Q: How does a nanobody grip a site where hydrophobic and aromatic side chains lie on beta strands, with arginines beside them and an acidic loop nearby? The target is a TrkA domain protein from Actinomycetes.

Target sequence: MGKGVHIQELPGLGTRYDVDLRSSDGERVSIVVSRDGKRHLYVFTSRSDEPAAVVELTEEQARKIGAVLAGTFFTD

Starting nanobody: QLQLVESGGGLVQAGGSMRLSCAASGSIGLYYMGWHRQAPGKQRELVAAIMLKITGFDDSVKGRFTISRDNTKNTVYLQMNSLKVEDTAVYYCARQDWWDSDPIYWGQGTQVTVSS

Here is the predicted structure of the unmutated complex.
Amino acid sequence: MGKGVHIQELPGLGTRYDVDLRSSDGERVSIVVSRDGKRHLYVFTSRSDEPAAVVELTEEQARKIGAVLAGTFFTD
Amino acid sequence: QLQLVESGGGLVQAGGSMRLSCAASGSIGLYYMGWHRQAPGKQRELVAAIMLKITGFDDSVKGRFTISRDNTKNTVYLQMNSLKVEDTAVYYCARQDWWDSDPIYWGQGTQVTVSS
């Protein structure tokens, strides 16, 4: 039931959001929103503790990615 | 299995500077790494934290302490400037893993004593 997003406070830094993809391979996405509003997107493609990729996003870049992912980005 | 070893502590006069190091036996660059301290009779408190390019500080040390890391050496540093007697404590390095069920890994601690 828990919305599929786990939220963890990172003392002194900001908030981490873990999105459970319910993948048998351990795939998931974690996003850290720092106190200054920047986002760090972490991609895990296995059960490893090491992310496979990390991308730093500005707030504007995050909004664009979010709109595309959510299907709210229309060209017409 | 992950080991964190702090070093660099000791005795320093008020107004002085000191750099602590935390050498990790594994990767640190993508993890939450923090420095905490515990003075006698007090609870352990956060001092500073770092994850990638994100840093944060307790208000009591902001502007006096900086935190950095060297991923090629798997080492986190705490640079402490303008030290005060109230900074006297055992300083602990910590790593918080990604999974919320994982324990926080702690080092053994290094004593910092600031004399007036």

A: It has to cover the nonpolar surface while accommodating those charges. Every structure and outcome here is a computed view of the interface, not a measurement. Numbering runs sequentially along each chain, not by an antibody scheme. Swaps are always in the binder, and each design is compared with the baseline, the best so far.

Q: What does Y31R/G56L do?

A: Y31 in CDR1 grazes target D49, and G56 in CDR2 grazes target G12 and L13. The calculation disfavors the pair and settles on no reliable pose. Leucine may crowd the target, but neither swap is tested alone.

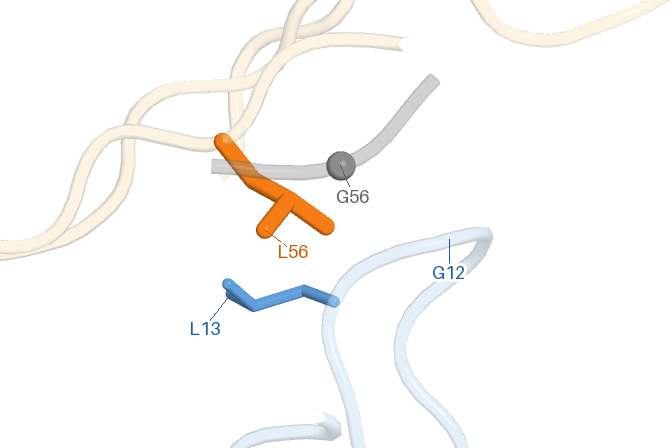
G56L near target G12 and L13, with the old residue gray, the new one orange and the target's residues blue. In every panel, a dashed line is a polar contact in that particular model; the text goes by what most predictions agree on, which may be fewer bonds.

Q: And L30P/G56R?

A: L30 in CDR1 rests against target P51, while G56 again skims target G12 and L13. This design is expected to be a weaker binder, and its placement is uncertain. Both designs so far replace G56 with something large, which suggests limited room there.

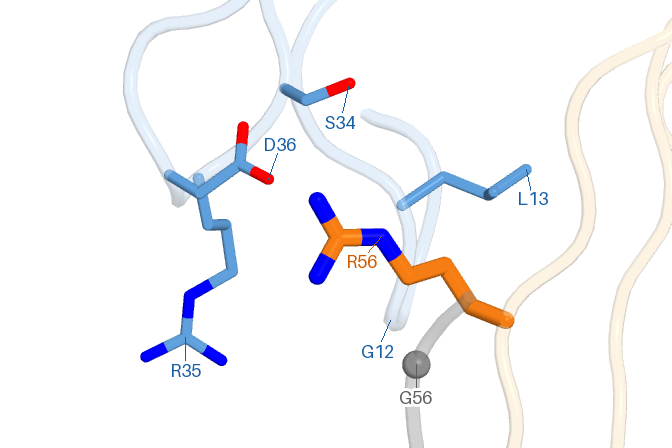
G56R with target G12, L13, S34, R35 and D36.

Q: What about I54V?

A: I54 in CDR2 lies against target L13, V32, S34 and H40. The predicted effect is neutral. Valine keeps only L13 and H40; meanwhile binder M51 gains target R16, and binder W99 leaves target R28. A smaller branched hydrophobe apparently suffices.

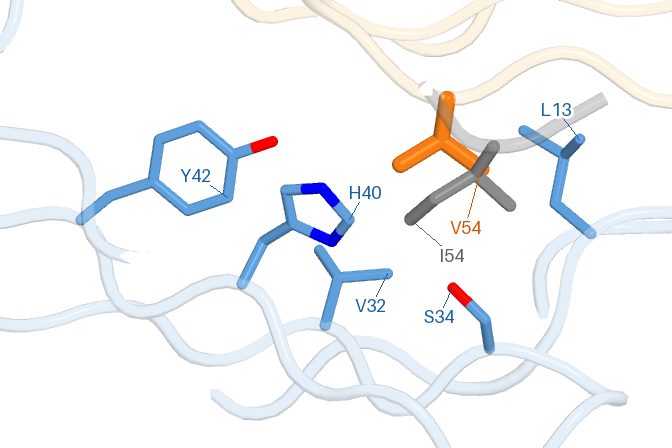
I54V among target L13, V32, S34, H40 and Y42.

Q: How does G29A fare?

A: G29 in CDR1 has no consistent contact with the target. The calculation is indifferent to the swap. Alanine finds no partner either, which probably explains why.

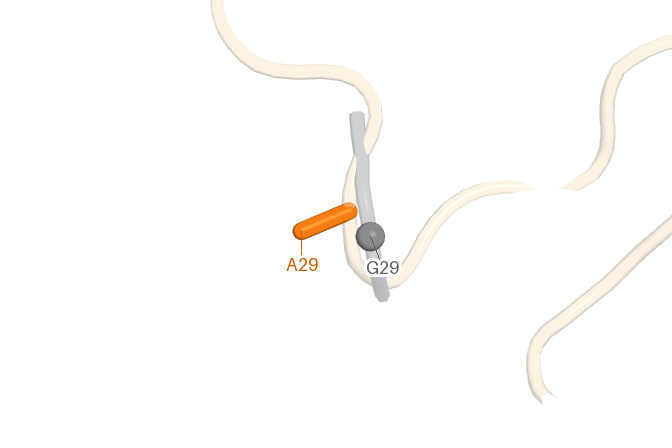
G29A, with no target residue near enough to draw.

Q: What happens with Y32M/A49E?

A: Y32 in CDR1 covers target L10, P11 and L13 and hydrogen-bonds to the P11 backbone; A49 in CDR2 also meets L13. The modelled interface deteriorates, leaving no dependable pose. Losing the ring, placing a charge beside leucine, or both could be responsible.

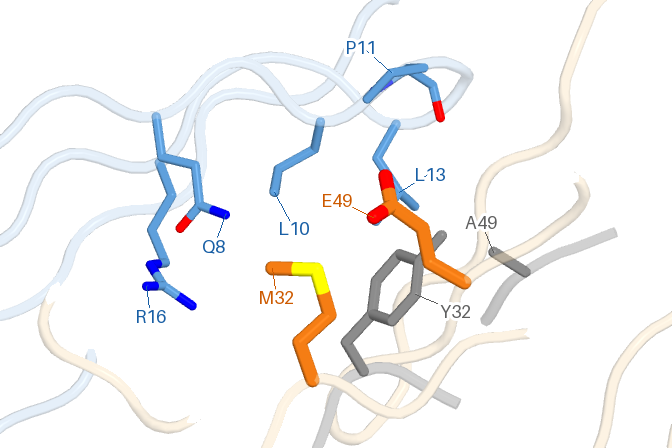
Y32M/A49E with target Q8, L10, P11, L13 and R16.

Q: And W98R/W99Q, in CDR3?

A: W98 makes a backbone hydrogen bond to target R16 and contacts R16, S30, Y42 and F44; W99 leans on target R28. The pair is expected to help, and it replaces the start as the baseline.

The pose shifts. R98 forms a salt bridge with target D18, though it sits against the like charge of R16, and Q99 has no steady partner. Binder L30 trades target P51 for a backbone hydrogen bond to R16, while binder M51 and I54 gain target R16 and Y42, respectively. The benefit may come from this whole rearrangement, so neither swap takes the credit.

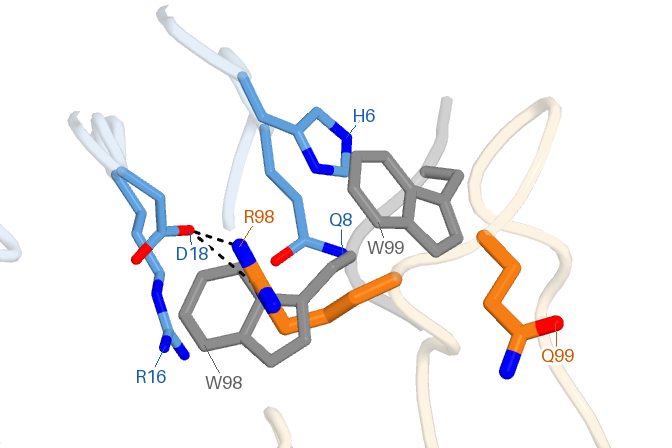
W98R/W99Q near target H6, Q8, R16 and D18, with the earlier binder superimposed on the new pose.

Q: What does K53T do?

A: In this baseline, K53 in CDR2 only brushes target Y42. The calculation favors threonine, which is carried forward. T53 nestles against Y42 and hydrogen-bonds to it through both backbone and side chain. Its short reach probably places a hydroxyl where long, flexible lysine offers little.

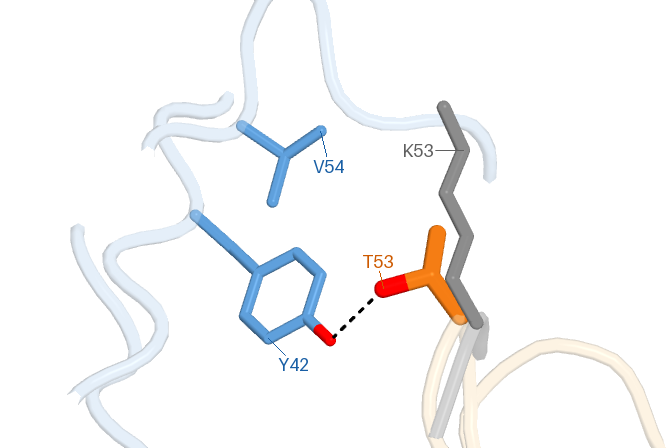
K53T beside target Y42 and V54.

Q: What about A49K/G56P?

A: A49 sits against target L13, with G56 at the edge of target G12 and L13. The predicted effect is strongly negative, and no convincing pose emerges. Lysine may fit poorly beside leucine, and proline may distort CDR2, but their effects cannot be separated.

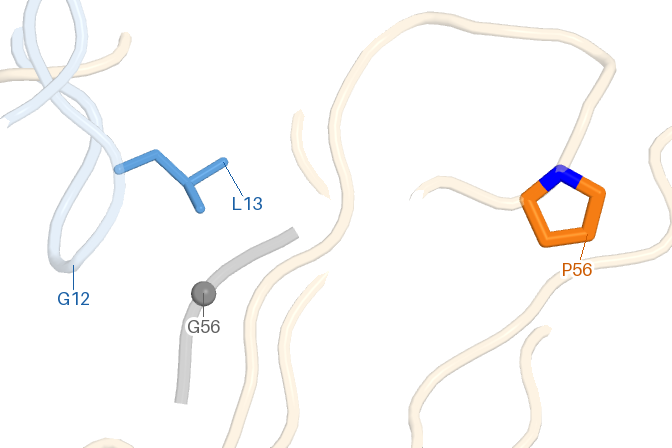
G56P, superimposed on the baseline pose, near target G12 and L13.

Q: And L30P/D97E?

A: L30 now touches target F44 and D49 and makes its backbone bond to R16; D97 in CDR3 has a backbone hydrogen bond to target Q8. The modelled interface holds level, so the baseline stays. P30 loses F44, but both bonds survive, perhaps because they depend little on the side chain. This casts suspicion on G56R in the earlier pairing with L30P, although the baseline differs.

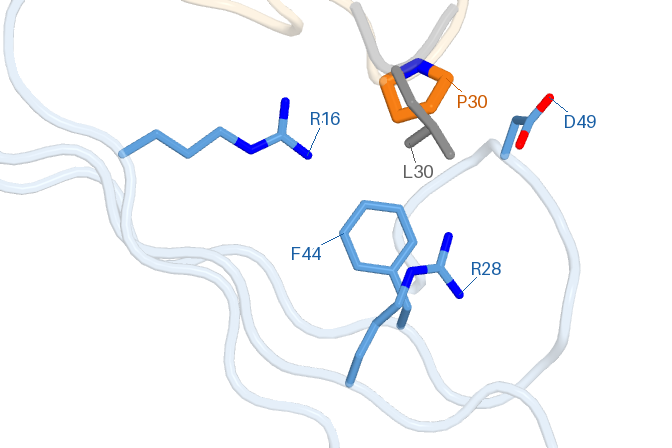
L30P with target R16, R28, F44 and D49.

Q: How does Q99S compare?

A: Q99 makes only glancing contact with target H6. The swap is expected neither to help nor to hurt. Serine is just as peripheral, so this side chain seems to contribute little.

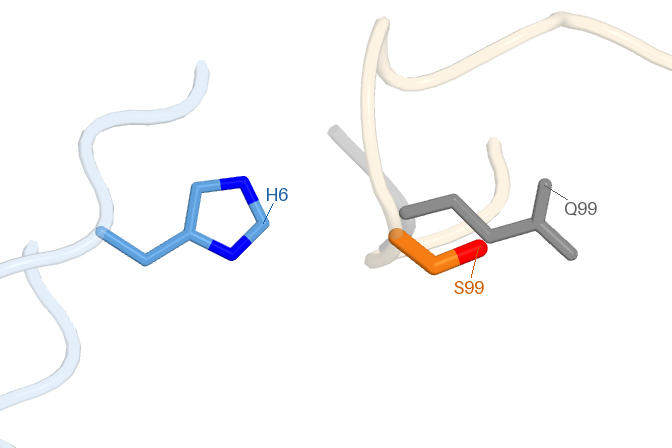
Q99S near target H6.

Q: What happens with M51D?

A: M51 in CDR2 lies against target L10 and R16. Predicted binding is about the same, and methionine stays. Aspartate keeps both contacts and adds a salt bridge to R16. Binder L52 also gains R16, while binder I54 loses target Y42. That loss and the cost of shielding a charge from water may cancel the gains.

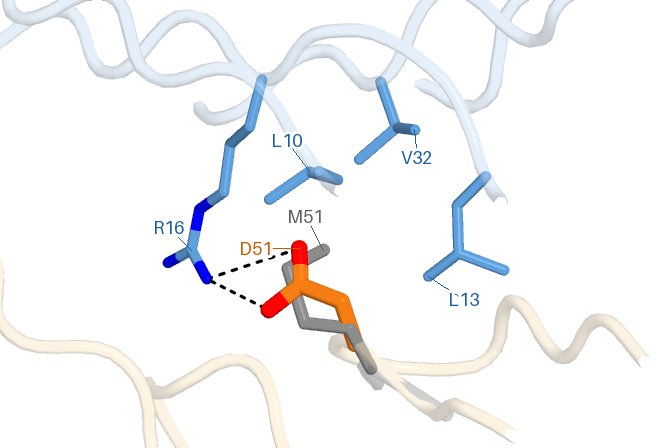
M51D among target L10, L13, R16 and V32.

Q: And T55W?

A: T55 in CDR2 just reaches target L13. The calculation has no clear preference. Tryptophan makes scarcely any contact either, so its bulk probably lies outside the interface.

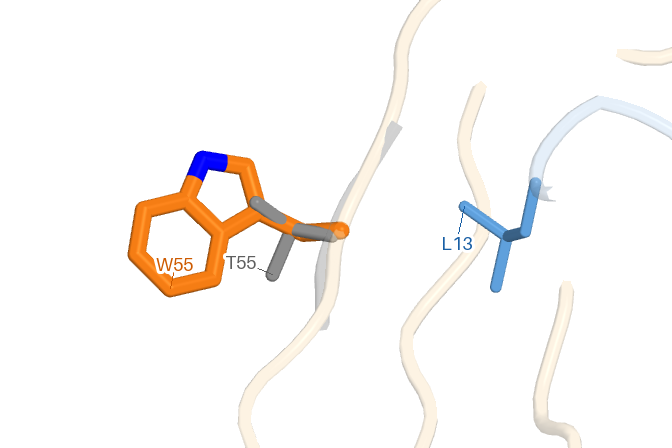
T55W near target L13.

Q: What does M51G do?

A: It removes the side chain that meets target L10 and R16. This design is expected to be a much weaker binder and cannot be placed reliably. Glycine probably leaves a gap and may also loosen the loop.

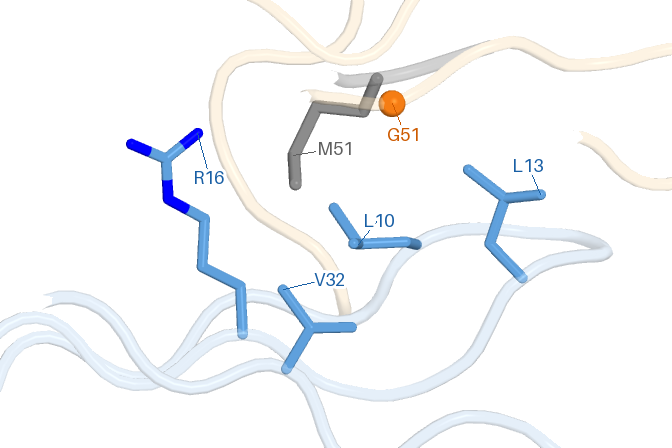
M51G, superimposed on the baseline pose, with target L10, L13, R16 and V32.

Q: What about Y32F/D102L?

A: Y32 covers target L10, P11 and L13 and bonds to the P11 backbone; D102 in CDR3 touches target Q8. Together the swaps are expected to hurt. F32 keeps the packing but lacks the hydrogen bond, and L102 has no lasting contact. Either loss could matter.

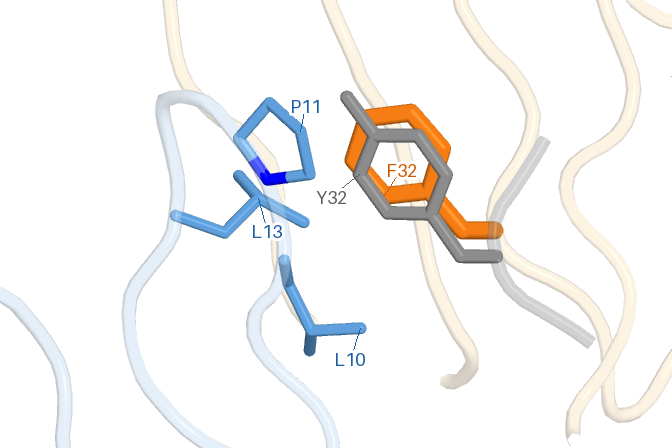
Y32F with target L10, P11 and L13.

Q: How does M51F fare?

A: The baseline still has methionine against target L10 and R16. With phenylalanine the modelled interface improves, giving a new baseline. F51 keeps both partners and also reaches target V32. The ring plausibly fills the space more fully and offers a flat face to the arginine.

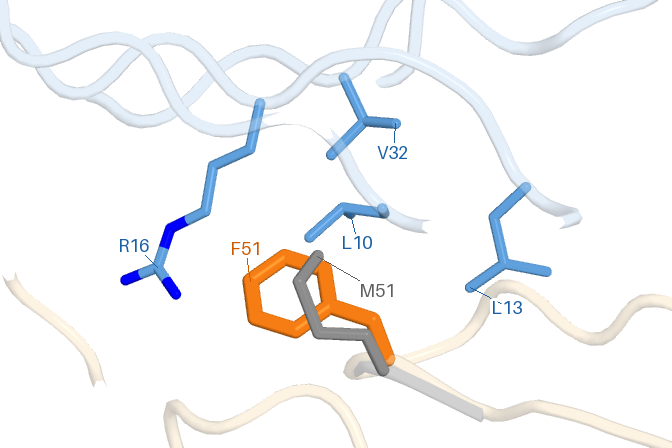
M51F among target L10, L13, R16 and V32.

Q: And F51R/L52T?

A: F51 contacts target L10, R16 and V32, and its neighbor L52 rests on target Y42. The calculation strongly disfavors the pair and yields no trustworthy pose. Arginine may be repelled by target R16, and threonine may cover Y42 less well; the cause is not isolated.

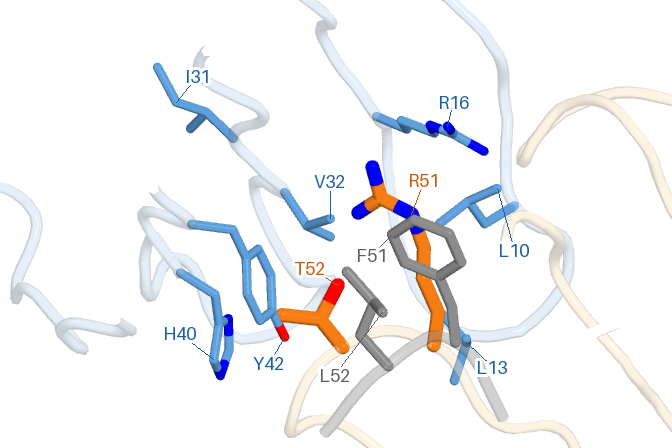
F51R/L52T, superimposed on the baseline pose, with target residues including L10, R16, V32 and Y42.

Q: Which design ranks highest overall?

A: The one carrying M51F/K53T/W98R/W99Q. It is expected to be a far stronger binder than the start, and its interface is predicted with confidence.

Its sequence: QLQLVESGGGLVQAGGSMRLSCAASGSIGLYYMGWHRQAPGKQRELVAAIFLTITGFDDSVKGRFTISRDNTKNTVYLQMNSLKVEDTAVYYCARQDRQDSDPIYWGQGTQVTVSS

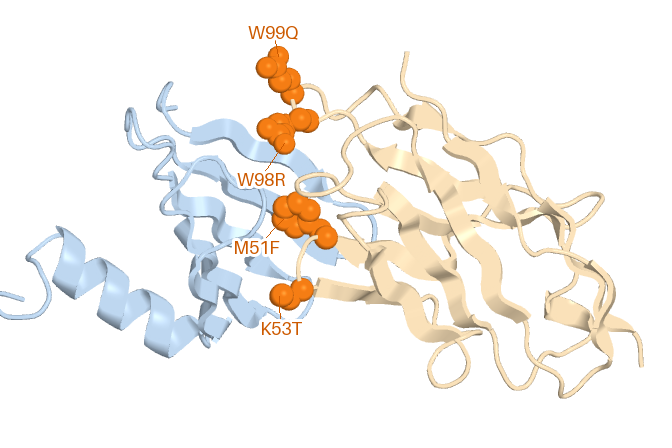
The whole complex, with the target pale blue, the binder pale orange and the side chains of M51F/K53T/W98R/W99Q as orange spheres.

Q: What does this target want from a binder?

A: The predictions favor nonpolar cover for target L10, P11, L13 and V32, supplied by binder Y32, A49, F51 and I54. Position 51 needs a side chain: phenylalanine does best, with methionine and aspartate behind it. Position 54 accepts isoleucine or valine, and tyrosine at 32 adds a hydrogen bond to the target backbone. Target Y42 is met by binder L52 and a short, hydrogen-bonding T53.

Around this core, the predictions favor polar contacts. Binder L30 makes a backbone hydrogen bond to target R16, binder Q96, D97 and R98 bond along the target strand from H6 to E9, and binder S27 and N71 reach target D49 and E50. Arginine and glutamine at 98 and 99 are preferred to paired tryptophans, while positions 29, 55 and 99 show some latitude.

Avoid glycine at binder position 51. On the less certain evidence of paired swaps, also avoid long charged residues at 49, bulk or proline at 56, replacing Y32, and combining arginine at 51 with threonine at 52.